# Shaping a nanobody against ribosomal protein uL29

The starting design is a nanobody modelled against a largely helical face of uL29, a large ribosomal subunit protein from Sulfolobaceae. All structures and binding outcomes here are computed, not measured.

Target: MTLKAKEIEKMEIEEIDKKINELQMELLKLRLQSKIGTLKNTASIRNTKKDIARLLTIKIRKEREKPSSANSNKT

Starting nanobody: QVQLVETGGGLVQAGGSLRLSCAASGNIDSLDDIGWYRQAPGKQRELVAAIYDGREPKYADSVQGRFTISRDNAKNAVYLQMNSLTPEDTAVYFCNALRFDIGIPISYDDYWGQGTQVTVSS

This is the structural model for those sequences.
Amino acid sequence: MTLKAKEIEKMEIEEIDKKINELQMELLKLRLQSKIGTLKNTASIRNTKKDIARLLTIKIRKEREKPSSANSNKT
Amino acid sequence: QVQLVETGGGLVQAGGSLRLSCAASGNIDSLDDIGWYRQAPGKQRELVAAIYDGREPKYADSVQGRFTISRDNAKNAVYLQMNSLTPEDTAVYFCNALRFDIGIPISYDDYWGQGTQVTVSS
């Protein structure tokens, strides 16, 4: 996965969620391949988890910075 | 479970420097994200600096070039070097960490320190 933090910061929360869902499906596939012994690149699981963690980190920080997030920003 | 303790705050004159420390009671290598937030009186808490994915630093525009976040795994700590301080940097500074469990469903732990006061006099 080649998404960079700067690119993720430009994404809307909904786009980030969609990407996380896509990577979760990929991670499930990789984990199944590993369990049945067909996974050739075992580092792919770690790399996919790192990509998901990066997306999550940026999502959480964007949510904390949004003036219109949840009830905490009502005036 | 991880506990975070901030130290290094205090009173400093404008133009001065401080180094904040965030000591972790758990294994800091297990944390996916570590950062510093600050909250001035009457303002919302704001991100100051963070290490994305545990490695890639991010800074607020207002501190870019003046503050440096760093991590020392041997000492199980994260630091914020603050240079060229101005009175607008006066705030309580909080250490924050995230730990993700990338499963189905995804979950995470959100750890905060108690905060340390930084006061910059003119």

Numbering is sequential along each chain, with no antibody scheme. The nanobody's CDR3 lays F100, I102, I106, L98 and Y108 over target residues including I52, A53, L56 and I60. In CDR2, Y52 sits against the target's A5 and I58 and hydrogen-bonds to its E9. Salt bridges join binder D33, D53, K58 and D110 to target R61, R54, E9 and R64, respectively. All mutations are in the nanobody.

## 1. What does D33->L + D53->S + Y108->F do?

This candidate is a much poorer predicted binder and cannot be placed reliably. It removes the acids paired with target R61 and R54, plus the hydroxyl of a tyrosine resting on target I60. Lost charge pairing is a plausible cause, though no mutation is isolated.

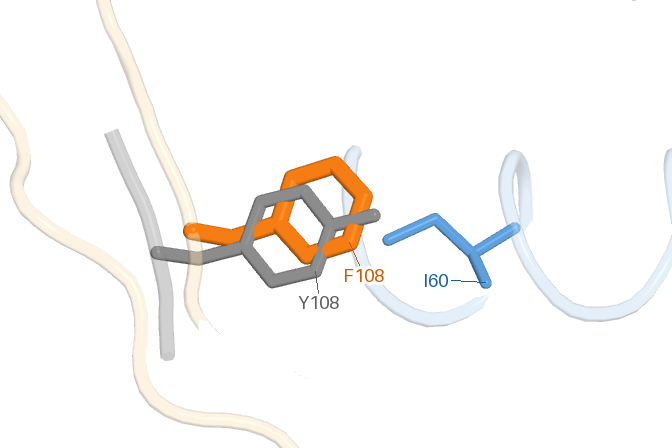
Y108->F near target I60, with the old side chain gray, the new one orange and target residues blue. Dashes in these pictures mark polar contacts in a single prediction; a bond that most other predictions lack is treated as absent in the text.

## 2. How does G54->D + P57->T + F100->V fare?

The modelled interaction gets stronger. Where glycine made no lasting contact, CDR2's D54 forms a salt bridge with target R54 and a hydrogen bond to the target's A5 backbone. The smaller V100 keeps target A53 and L56 but releases T57 and I60. Binder position 57 stays off the interface. The new acid looks helpful, but credit belongs to the set, and all three carry forward.

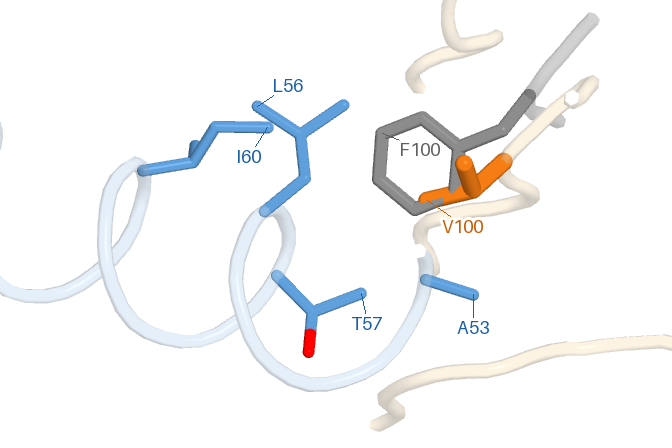
F100->V beside target A53, L56, T57 and I60.

## 3. What about A50->N?

It comes out ahead in the prediction and is kept. Both side chains only graze target R61 from CDR2. Binder L98 gains contact with that arginine while framework Y37 and L47 stop resting against it, so any benefit may be indirect.

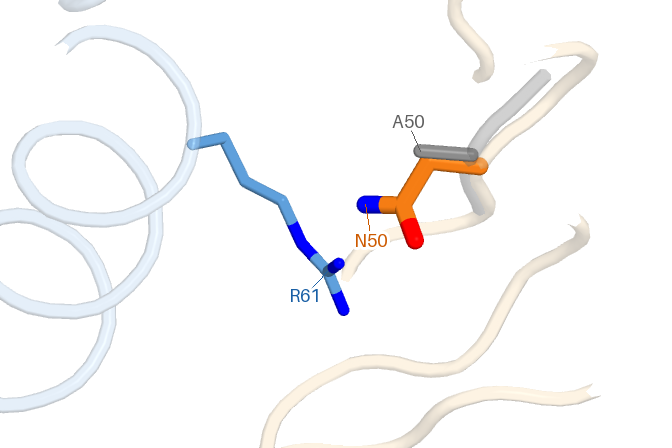
A50->N near target R61.

## 4. What happens with D33->T?

The modelled interaction is weaker than for the best design so far. Threonine still touches target T57 from CDR1, but the salt bridge to target R61 goes, as do R61's hydrogen bonds with binder Y37 and N96. The aspartate probably holds this arginine in place.

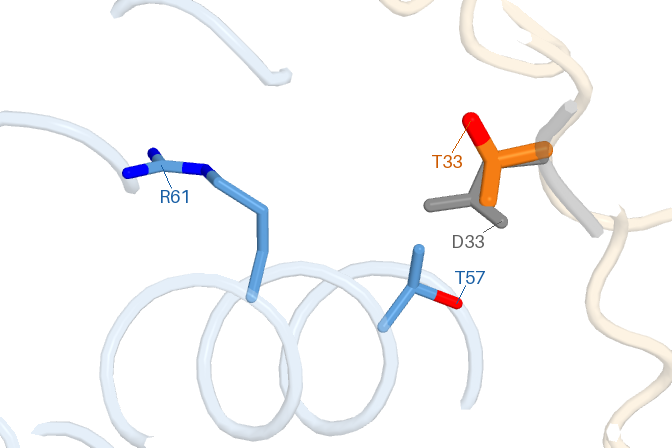
D33->T beside target T57 and R61.

## 5. Where does D33->E + Y52->F + D53->E lead?

It falls far behind in the prediction. Despite keeping its charge, E33 misses target R61, and E53 switches from target R54 to K50. F52 retains its nonpolar contacts but lacks the hydroxyl that bonded to target E9. Even conservative swaps seem able to upset the polar geometry.

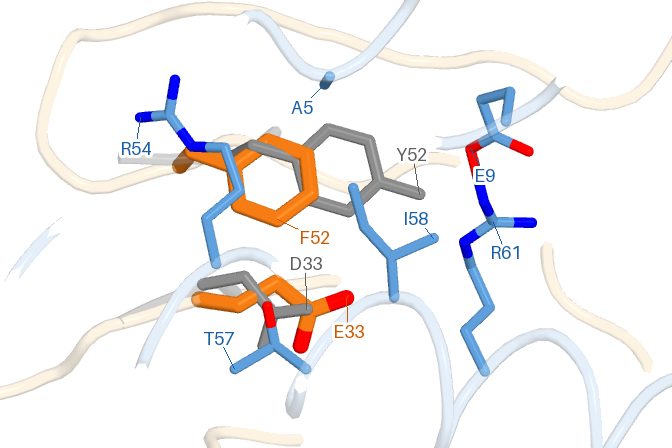
Y52->F + D33->E with target A5, E9, T57, I58 and R61.

## 6. How does E56->D + K58->L + Y108->F compare?

Predicted binding is much weaker. Leucine trades the lysine's salt bridges with target E9 and E65 for contact with target A5, K6 and I58. Binder D56 bonds to the A5 backbone and target R54, while binder D54 loses that backbone bond. F108 adds target L56. The new contacts apparently cannot repay the lost polar ones.

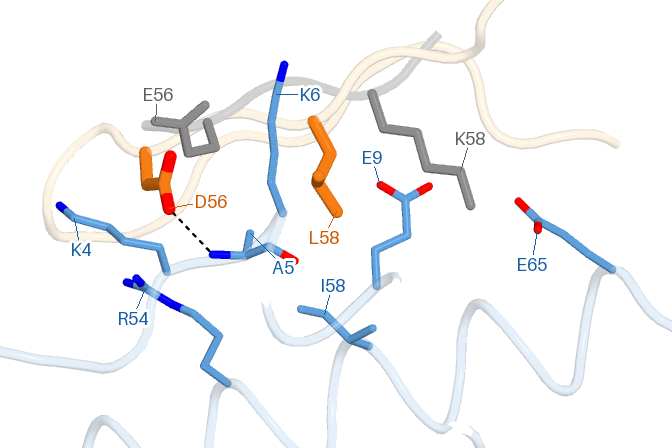
K58->L + E56->D among target A5, K6, E9, R54, I58 and E65.

## 7. What does D33->Y change?

The result is a far poorer predicted binder. The ring lies against target T57 and R61 but offers no negative charge. As with threonine, R61 loses its bonds to binder Y37 and N96 and sits near the positive binder K58. Bulk appears to be no substitute for the acid.

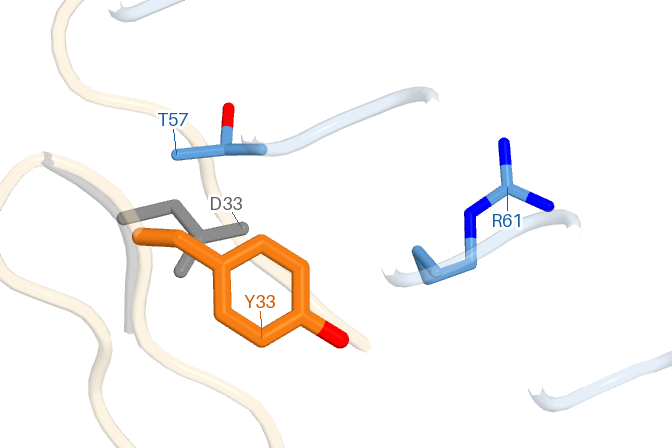
D33->Y beside target T57 and R61.

## 8. What comes of A97->R?

The modelled interaction gets much weaker. This CDR3 alanine only brushes target R61, and arginine finds no lasting partner. The contacts explain little, though a large side chain here might disturb the base of the loop.

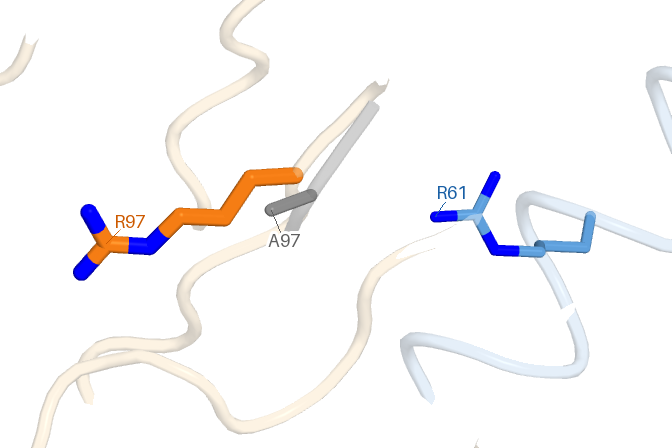
A97->R near target R61.

## 9. How does N96->V turn out?

It comes out behind in the prediction. The CDR3 asparagine hydrogen-bonds to target R61 and R64, whereas valine merely skims them. A nonpolar side chain probably leaves these arginines less well satisfied.

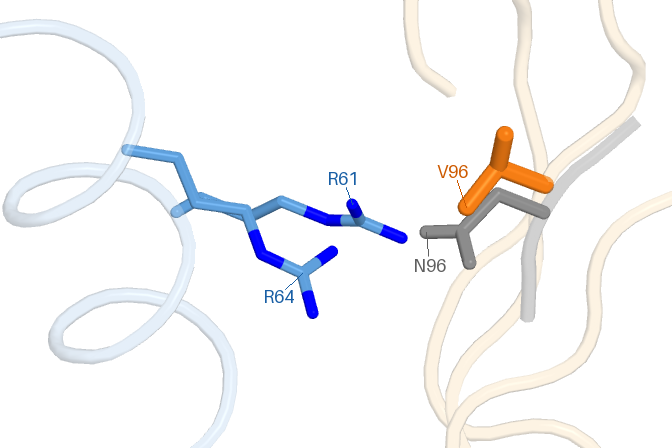
N96->V beside target R61 and R64.

## 10. And N96->E?

This is a poorer predicted binder, even though salt bridges replace the hydrogen bonds to target R61 and R64. The contacts do not account for the loss. Alongside the valine result, it suggests that asparagine's compact, neutral, polar group suits the spot.

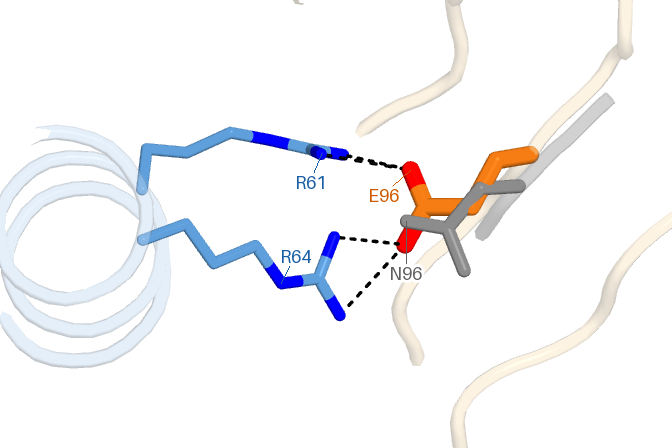
N96->E beside target R61 and R64.

## 11. What follows from N96->D + L98->A + V100->I?

The candidate lands well behind in the prediction. D96 pairs with target R64 but lets go of R61. Alanine gives up the leucine's hold on target T57, I60 and R61, while I100 adds T57. Hollowing out the middle of the interface may contribute, although the effects cannot be separated.

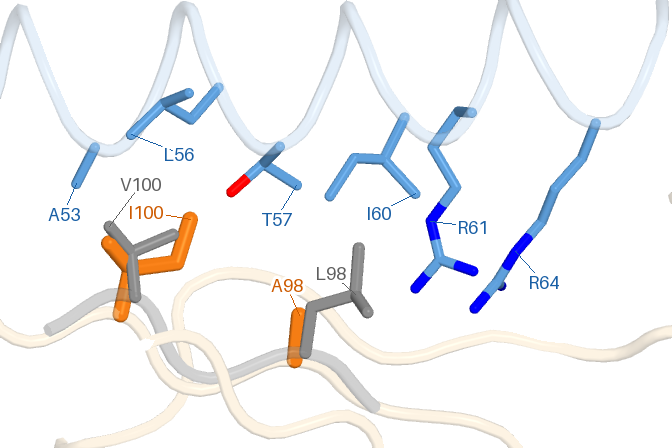
V100->I + L98->A with target A53, L56, T57, I60 and R61.

## 12. What is the effect of D53->N + I106->V + D110->T?

The modelled interaction weakens sharply. Salt bridges to target R54 and R64 become hydrogen bonds from the neutral N53 and T110. V106 stays on target Q24 and adds L56. Removing acids that face such a basic surface is the likeliest cost.

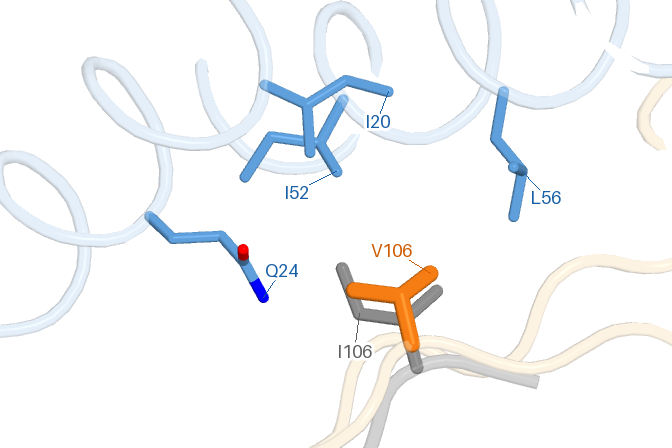
I106->V among target I20, Q24, I52 and L56.

## 13. How about D54->Y + L98->T + V100->I?

It is a much poorer predicted binder, with no trustworthy arrangement on the target. Tyrosine removes an acid that paired with target R54, threonine shortens the leucine that covered target I60, and isoleucine adds bulk by target A53 and L56. Any of these could matter.

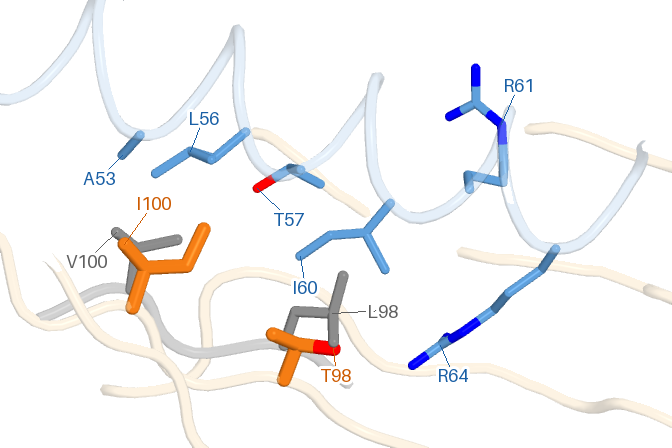
V100->I + L98->T with target A53, L56, T57, I60 and R61.

## 14. What does S107->T bring?

It comes out ahead of the best design so far in the prediction and is carried forward. Neither side chain keeps contact with the target, so the interface offers no explanation. Branched threonine might steady CDR3 between I106 and Y108.

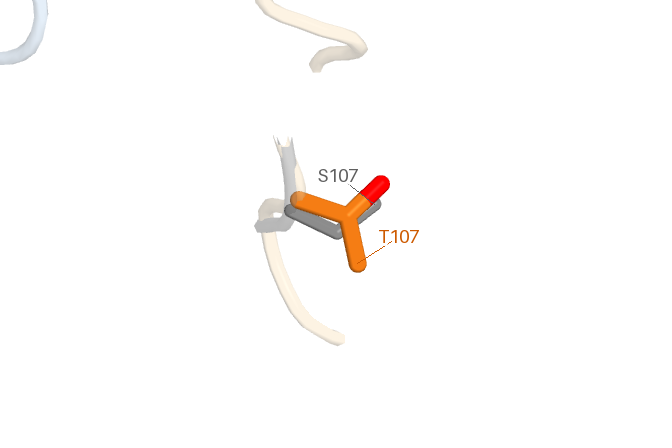
S107->T, with no target residue close enough to draw.

## 15. Where does A97->Y + I102->L + I106->V land?

Predicted binding drops steeply. Y97 makes no sustained target contact. L102 keeps target K49 and I52 but loses A53, while V106 adds target I20 and I52 to Q24. As with arginine, a bulky residue at 97 may strain the loop, though the other mutations could share the blame.

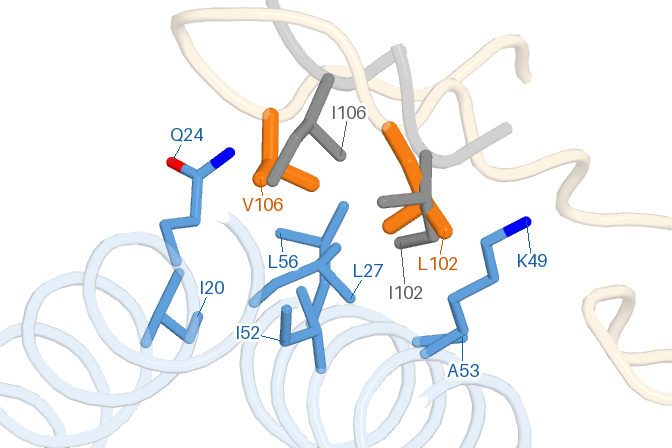
I102->L + I106->V among target I20, Q24, K49, I52 and A53.

## 16. What results from D32->H + Y52->I + Y108->F?

The candidate trails badly in the prediction, and its position on the target is uncertain. It replaces an acid touching target T57 and strips the hydroxyl from the tyrosine at target I60. Isoleucine also cannot repeat Y52's hydrogen bond to target E9, a plausible but unisolated cause.

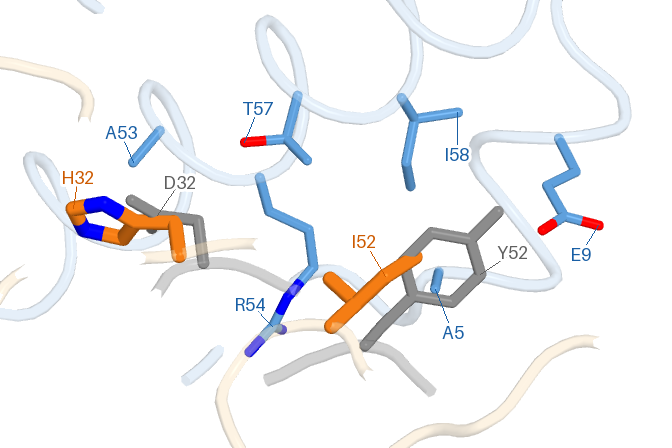
Y52->I + D32->H with target A5, E9, R54, T57 and I58.

## What does this target want from a binder?

The best design overall is candidate 14, carrying A50->N + G54->D + P57->T + F100->V + S107->T. It is a far better predicted binder than the start, with a confidently modelled interface.

Final nanobody: QVQLVETGGGLVQAGGSLRLSCAASGNIDSLDDIGWYRQAPGKQRELVANIYDDRETKYADSVQGRFTISRDNAKNAVYLQMNSLTPEDTAVYFCNALRVDIGIPITYDDYWGQGTQVTVSS

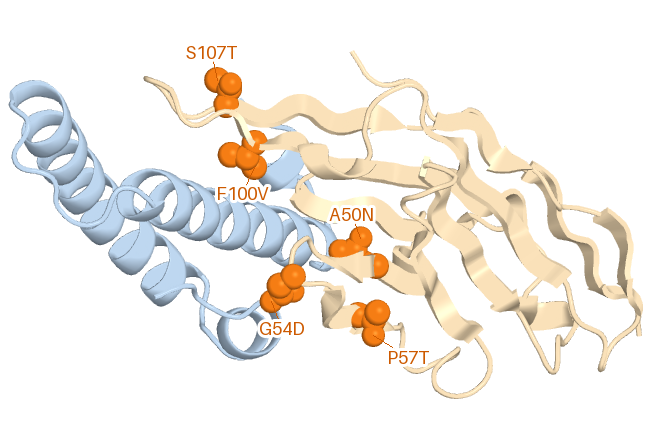
The final complex, with the target pale blue, the binder pale orange and side chains that differ from the start as orange spheres.

The predictions favor well-placed acids facing the target's basic residues: binder D33 at R61, D53 at K50 and R54, D54 at R54, and D110 at R64. D33 has the clearest support, from single mutations. Extra charge is not automatically useful, since neutral N96 is preferred at target R61 and R64. Target E9 is served by the binder's Y52 hydroxyl and positive K58.

The favored design also covers the target's helical stretch from K49 to I60 with nonpolar L98, V100, I102 and Y108, while I106 meets target Q24. These preferences are less certain, because those positions changed only in combinations. N50 and T107 help in the prediction with little or no direct contact.

The predictions argue against replacing D33 or N96 and against bulk at 97. More tentatively, they disfavor shrinking L98, removing the Y52 hydroxyl, or trading established salt bridges for neutral contacts.